# Editing an antibody against a thioredoxin domain-containing protein

Our target is a thioredoxin domain-containing protein from Dictyosteliales, possibly just one domain of it: MGLVKKIIVTSPTEFSSAIKEATSLSKVVFVSFISSLDKATCSLWCRDCQISEPVVNEAVEKSNKDIYLVECQIEREGYKGNPDHPYRTDPNIKLTAIPTLFVWTKEQNRLVEEDCADLEKVNKLIDGAF

Our starting antibody Fv has heavy (H:) and light (L:) chains, each numbered sequentially: VH: QVQLQESGPGLVAPSQSLSITCTVSGFSLTSYKVNWVRQPPGKGLEWLGMIKPDGSTNYNSALKSRLSISKDNSKSQVFLKMNSLHTDDTARYYCARGVDNINDYWGQGTTLTVSS VL: DIVLTQSPASLSASVGETVTITCRASGNNYLDLAWYQQKQGKSPQLLVYSADILADGVPSRFSGSGSGTQYSLKINSLQPEDFGSYYCQHELSSPQTFGGGTKLEIK

A model of the two together, with the target as the first chain:
Amino acid sequence: MGLVKKIIVTSPTEFSSAIKEATSLSKVVFVSFISSLDKATCSLWCRDCQISEPVVNEAVEKSNKDIYLVECQIEREGYKGNPDHPYRTDPNIKLTAIPTLFVWTKEQNRLVEEDCADLEKVNKLIDGAF
Amino acid sequence: QVQLQESGPGLVAPSQSLSITCTVSGFSLTSYKVNWVRQPPGKGLEWLGMIKPDGSTNYNSALKSRLSISKDNSKSQVFLKMNSLHTDDTARYYCARGVDNINDYWGQGTTLTVSS
Amino acid sequence: DIVLTQSPASLSASVGETVTITCRASGNNYLDLAWYQQKQGKSPQLLVYSADILADGVPSRFSGSGSGTQYSLKINSLQPEDFGSYYCQHELSSPQTFGGGTKLEIK
Repeated sequence: MGLVKKIIVTSPTEFSSAIKEATSLSKVVFVSFISSLDKATCSLWCRDCQISEPVVNEAVEKSNKDIYLVECQIEREGYKGNPDHPYRTDPNIKLTAIPTLFVWTKEQNRLVEEDCADLEKVNKLIDGAF
Repeated sequence: QVQLQESGPGLVAPSQSLSITCTVSGFSLTSYKVNWVRQPPGKGLEWLGMIKPDGSTNYNSALKSRLSISKDNSKSQVFLKMNSLHTDDTARYYCARGVDNINDYWGQGTTLTVSS
Repeated sequence: DIVLTQSPASLSASVGETVTITCRASGNNYLDLAWYQQKQGKSPQLLVYSADILADGVPSRFSGSGSGTQYSLKINSLQPEDFGSYYCQHELSSPQTFGGGTKLEIK
């Protein structure tokens, strides 16, 4: 109940192994794309991610479901303004913005940007995955 | 090559409605946002709203009661509709491609004049 | 909503001079600031994004800087083609806001 396992991915090259690990542990796996921590400010470099992070954390922690989460942290350099970023070009991800939250293998039904800051939408995504 | 081109009526009477079409090429509307921005003569830029790849929209709060943005992904077209026009709505209207809320490619713009 | 205040509203400079245009945000902008150039009668063009990253094809005489609430666009060795208006923009998903603009006239 609540967050059972979080796998942190800090590079796109780690994504495939992280998703394989998570799917070996659960039929239902959530995938999150958020900005990394900016060392200078000690805050996520993406403001939309700063707004959504506490909402997603609350939803995951308070869920009556067993949550397995792959959290992909994205460095600002190489991502911002780059349409060729690996997460944007990967046909199974096709990232358009951050934050983004979806159920692995159900990626068309996703929450993007301000939707990730809407607790009711996040709860509905979680509940709908089971 | 990425291109955006606006087309609209040019001249419209007050209280009427505006419909402007942004035709895009060189990218998919399922992968990129499109922003609408206007510029009254001799003045600065004003963001009107955007449409996201999934079809959801955000609007300038001061204008949202009069605005509607939609798209047809298969025709590569984005539509701006604005109701209850005032002479203050006279401006050049642009569409622009959005990547992370950065407008990296702009159309040439189309001028709307609201006059009797 | 973040309000962007540009200064100066206009300035004149000679070819070869260095000019600096500023953009102040009403709250911490977290480097989410873009700069656009608009030449007379043309559409805006992206110059800088993420506060200090030059867009493709932008001459290296342009540079952006800043953090927190204070941001600047610097043009070294001003050229005649740099005449026009400059706008800063907050890179938030809603609302996008633009500064009031700075008109740069070549003396």

Every structure and change in binding here is a computer prediction, and none comes from the bench.

## Trial 1: L:Tyr30

We begin with isoleucine in place of L:Tyr30, in CDR-L1. Our baseline, the starting design, has no reliable docking position, so we can't say what the tyrosine touches.

The predicted effect is negative. The complex remains uncertain, leaving no contacts to explain why.

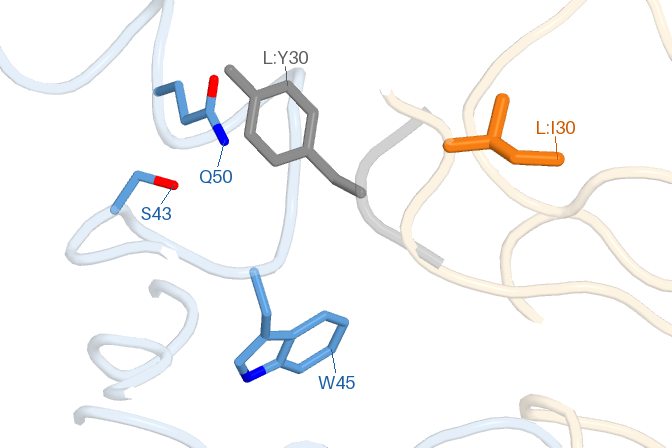
Isoleucine in place of L:Tyr30 with target Ser43, Trp45 and Gln50, showing the old side chain in gray, the new in orange and target residues in blue. The close-ups each come from a single predicted structure, whose polar contacts are dashed; the text goes by what most predictions agree on, which may be fewer bonds.

## Trial 2: L:Ser93

Next, glycine in place of L:Ser93, a CDR-L3 residue with no identifiable partner.

Again we get a negative predicted effect, and no trustworthy pose. Glycine may loosen the loop, but that is a guess.

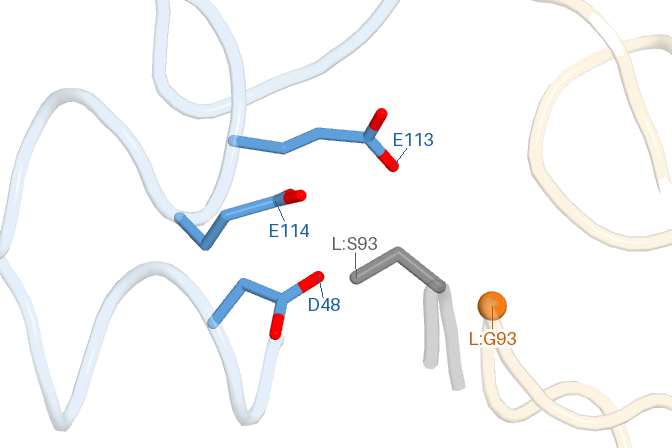
Glycine in place of L:Ser93, with target Asp48, Glu113 and Glu114.

## Trial 3: H:Lys52

Over in CDR-H2, we try valine in place of H:Lys52, whose contacts are also unknown.

The prediction comes out negative. We have removed a positive charge, but with the docking unresolved, we can't tie that to an interaction.

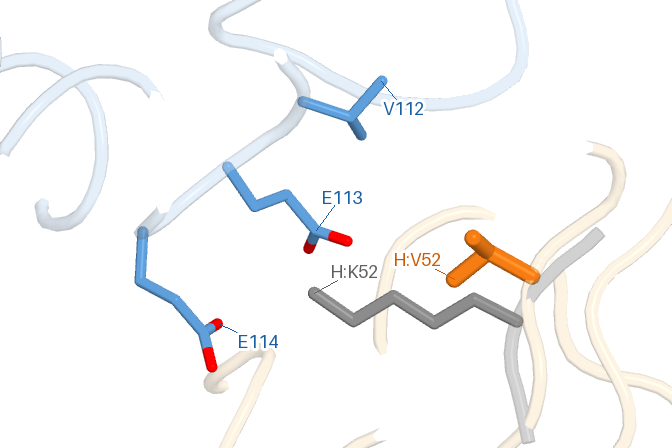
Valine in place of H:Lys52, with target Val112, Glu113 and Glu114.

## Trial 4: L:Ser50

What about tyrosine in place of L:Ser50, in CDR-L2? We can't assign this serine any contacts.

Its predicted effect is negative. The antibody still doesn't settle, so whether the ring's bulk is responsible stays open.

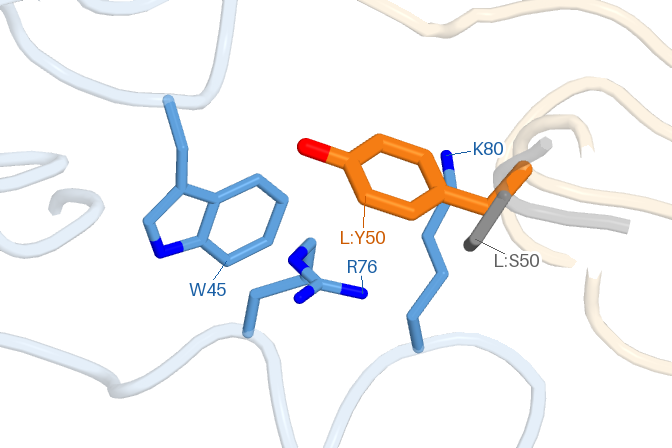
Tyrosine in place of L:Ser50, with target Trp45, Arg76 and Lys80.

## Trial 5: L:Asn28

Back in CDR-L1, we put threonine in place of L:Asn28, another residue without known partners.

This polar swap has a negative predicted effect, with no dependable pose to suggest a reason. We keep the starting design.

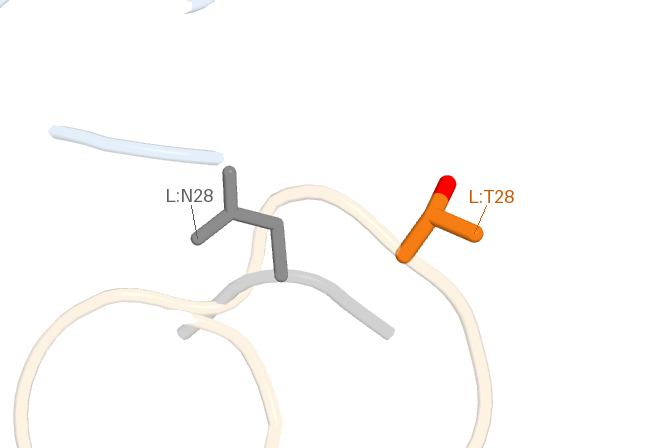
Threonine in place of L:Asn28, with the old binder laid onto the new pose and no target residue near enough to draw.

## Trial 6: H:Ser56

Now take lysine in place of H:Ser56, in CDR-H2. The serine's contacts are likewise undefined.

The predicted effect is large and positive, and we have a credible complex. H:Lys56 forms a salt bridge with the target's Asp115, although it also lies near the like charge of target Lys121. Presumably the long, positive side chain reaches an acidic partner and helps fix the antibody's position. This becomes our baseline.

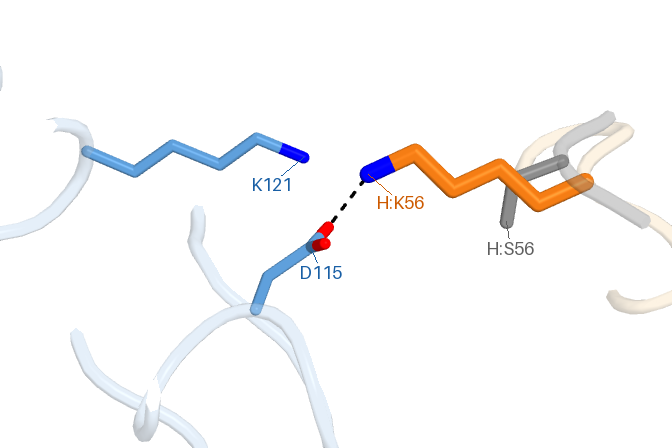
Lysine in place of H:Ser56, with target Asp115 and Lys121.

## Trial 7: H:Asp100

In CDR-H3, we try tyrosine in place of H:Asp100. The aspartate rests against the target's Lys80, hydrogen-bonds to its Gly81 backbone and forms a salt bridge with its Arg88.

Here the predicted effect is strongly negative, and the pose becomes unreliable. A bulky, neutral ring can't replace that salt bridge and probably fits poorly where a small carboxylate sat. The aspartate stays.

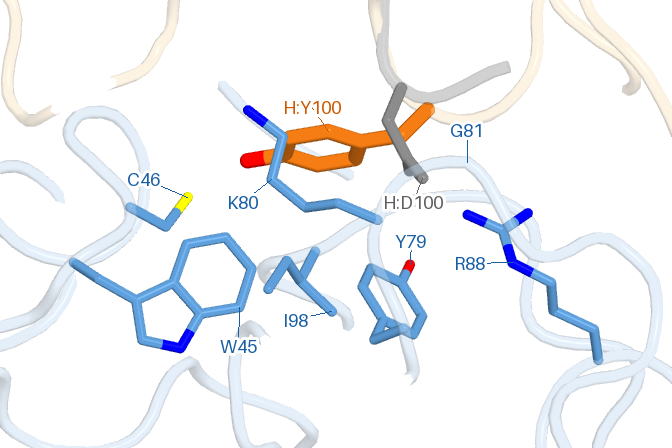
Tyrosine in place of H:Asp100, with target residues including Lys80, Gly81 and Arg88.

## Trial 8: L:Ser50

We return to CDR-L2 with arginine in place of L:Ser50. In this baseline, the serine hydrogen-bonds to the target's Arg76.

We see a large negative predicted effect, and the docking loses its definition. Arginine facing arginine could repel. But neutral tyrosine also fared worse, albeit before we had a pose, so size may matter too. We keep serine.

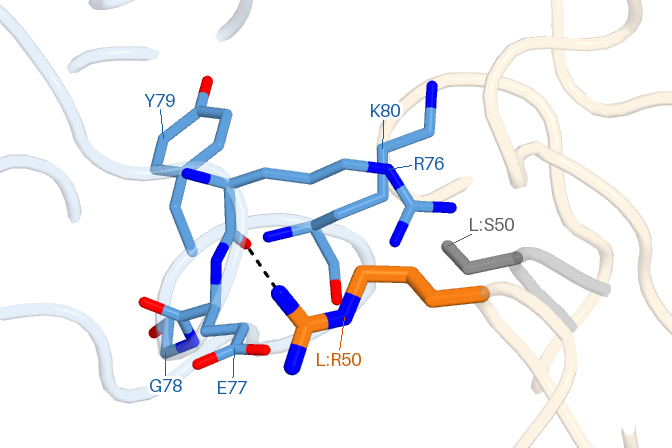
Arginine in place of L:Ser50, with the target stretch from Arg76 to Lys80.

## Trial 9: H:Lys52

Now consider glycine in place of H:Lys52. This CDR-H2 lysine makes salt bridges to both Glu113 and Glu114 on the target.

The effect, as predicted, is sharply negative. Glycine holds no lasting contact, and H:Ile102 loses its packing against target Lys80. H:Lys56 picks up target Glu114, and two like-charge pairings disappear, H:Asp54 with target Asp115 and H:Lys56 with target Lys121, yet that doesn't compensate. Since valine also lost ground, the likely requirement here is the lysine's charge and reach. We retain it.

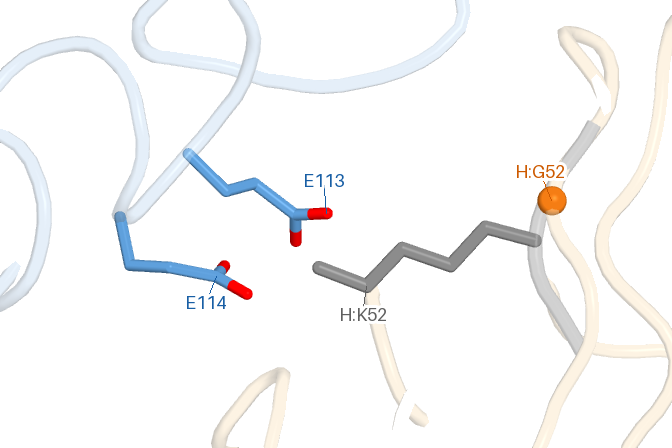
Glycine in place of H:Lys52, with target Glu113 and Glu114.

## Trial 10: L:Asn29

Our next edit is isoleucine in place of L:Asn29, a CDR-L1 residue with no persistent target contact.

The predicted effect is positive. Isoleucine makes no steady contact either, but L:Glu91 gains a backbone hydrogen bond with the target's Lys80. Perhaps the hydrophobic side chain settles the light-chain loops from within. We carry it forward.

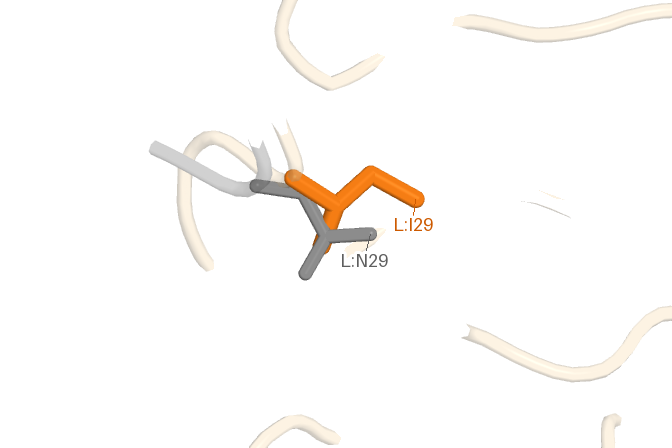
Isoleucine in place of L:Asn29, with no target residue near enough to draw.

## Trial 11: L:Leu31

Two positions along, we put proline in place of L:Leu31, which has a backbone hydrogen bond with the target's Arg76.

For this edit, the prediction is positive. Proline trades the hydrogen bond for packing against that arginine, and L:Glu91 gains a salt bridge to it. The rigid ring may hold CDR-L1 in a shape that accommodates both interactions. Proline joins the baseline.

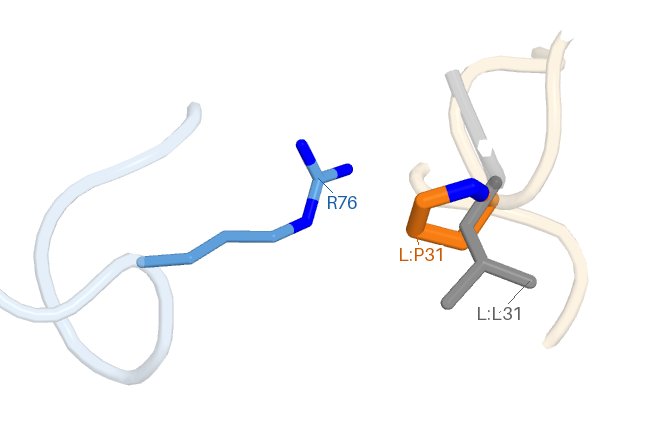
Proline in place of L:Leu31, with target Arg76.

## Trial 12: H:Thr30

In CDR-H1, we try asparagine in place of H:Thr30, which only grazes the target's Thr96.

The predicted effect is essentially neutral. Asparagine brushes the same residue just as lightly, suggesting that either small polar side chain will do at this edge. The baseline stands.

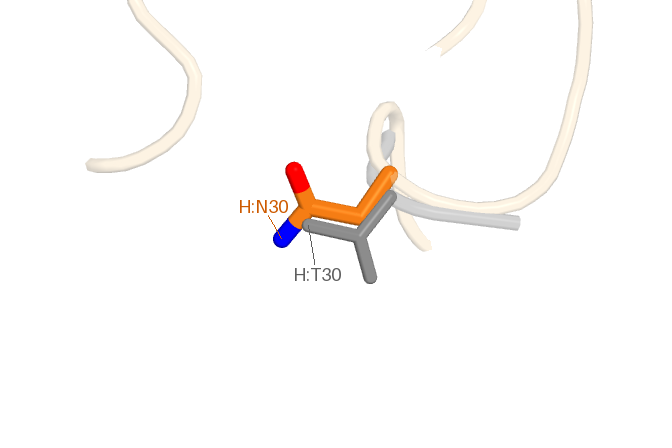
Asparagine in place of H:Thr30, with no target residue near enough to draw.

## Trial 13: H:Gly98

Now we have serine in place of H:Gly98, in CDR-H3. The glycine has no regular contact with the target.

A positive predicted effect follows. Serine has no stable target partner either, while L:Ser93, on the other chain, gains a hydrogen bond to target Asp48. Restricting CDR-H3's flexibility might adjust the overall fit, though the contacts don't establish how. We adopt the serine.

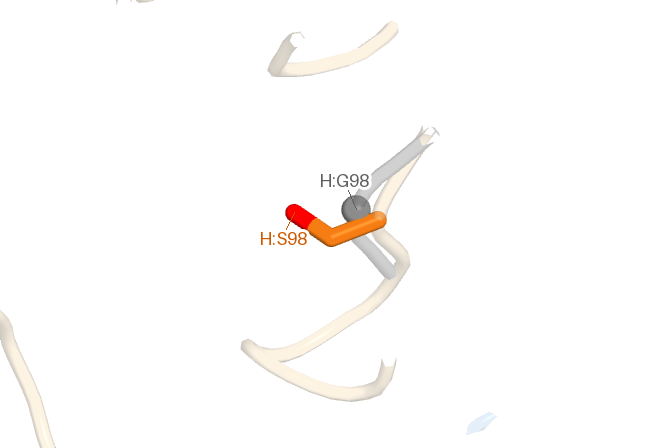
Serine in place of H:Gly98, with no target residue near enough to draw.

## Trial 14: H:Tyr32

Take glutamate in place of H:Tyr32, whose CDR-H1 side chain lies against the target's Pro83.

On balance, the predicted effect is negligible. Glutamate hardly reaches the proline, but H:Val99 now packs there, and H:Asp54 no longer sits near target Asp115. Those shifts may offset the lost ring contact. We stay with tyrosine.

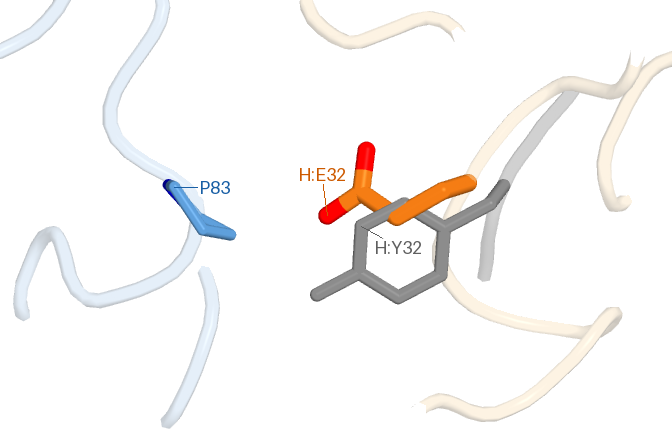
Glutamate in place of H:Tyr32, with target Pro83.

## Trial 15: H:Tyr32

We also try lysine in place of H:Tyr32, again starting from tyrosine's packing against target Pro83.

The prediction is about unchanged. Lysine preserves that packing, probably through its hydrocarbon stem. With either charge tolerated, this position appears undemanding, and the baseline holds.

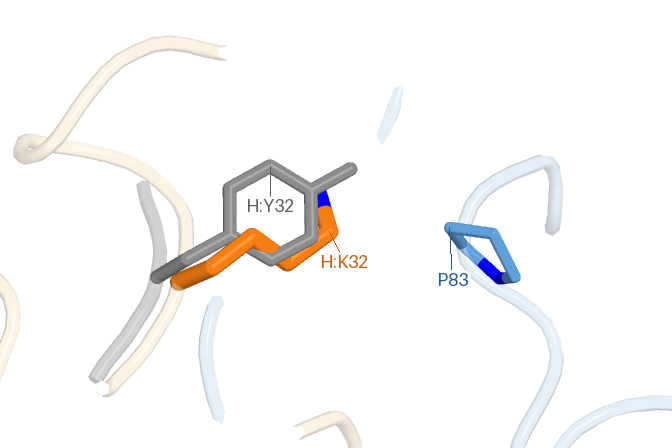
Lysine in place of H:Tyr32, with target Pro83.

## What this target wants

Our best design carries H:Lys56, H:Ser98, L:Ile29 and L:Pro31. It has a confidently modelled interface and is predicted to bind far better than the start.

Here is its sequence: VH: QVQLQESGPGLVAPSQSLSITCTVSGFSLTSYKVNWVRQPPGKGLEWLGMIKPDGKTNYNSALKSRLSISKDNSKSQVFLKMNSLHTDDTARYYCARSVDNINDYWGQGTTLTVSS VL: DIVLTQSPASLSASVGETVTITCRASGNIYPDLAWYQQKQGKSPQLLVYSADILADGVPSRFSGSGSGTQYSLKINSLQPEDFGSYYCQHELSSPQTFGGGTKLEIK

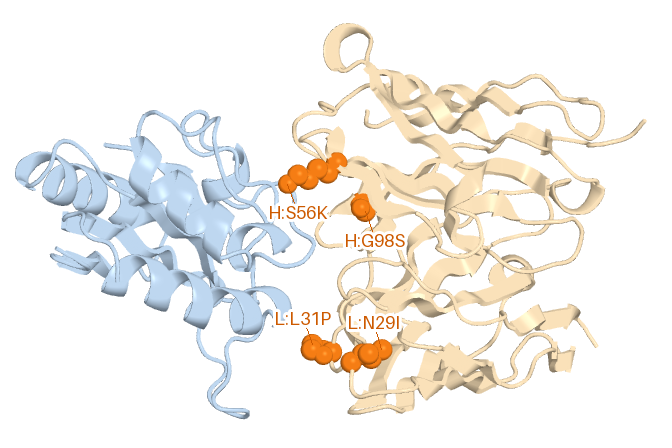
The whole final complex, with the target pale blue, the binder pale orange and side chains differing from the start as orange spheres.

The predictions favor matching charges across two patches. Facing the target's acidic Glu113, Glu114 and Asp115, they favor long, positive side chains: H:Lys52 and H:Lys56, joined by the untested H:Lys33.

Facing the target's basic residues, they favor carboxylates. H:Asp100 pairs with target Arg88, while L:Asp32 and L:Glu91, both untested, each bridge to target Arg76 and Lys80. Compact side chains complete the fit, with L:Ser50 and L:Pro31 meeting target Arg76 and L:Ser93 meeting target Asp48. Isoleucine at L:29 and serine at H:98 seem to help indirectly, while H:30 and H:32 tolerate the replacements tried.

What should we avoid? The predictions argue most strongly against stripping the charge from H:Lys52, putting a neutral ring at H:100, or placing a large, positive side chain at L:50, beside the target's Arg76.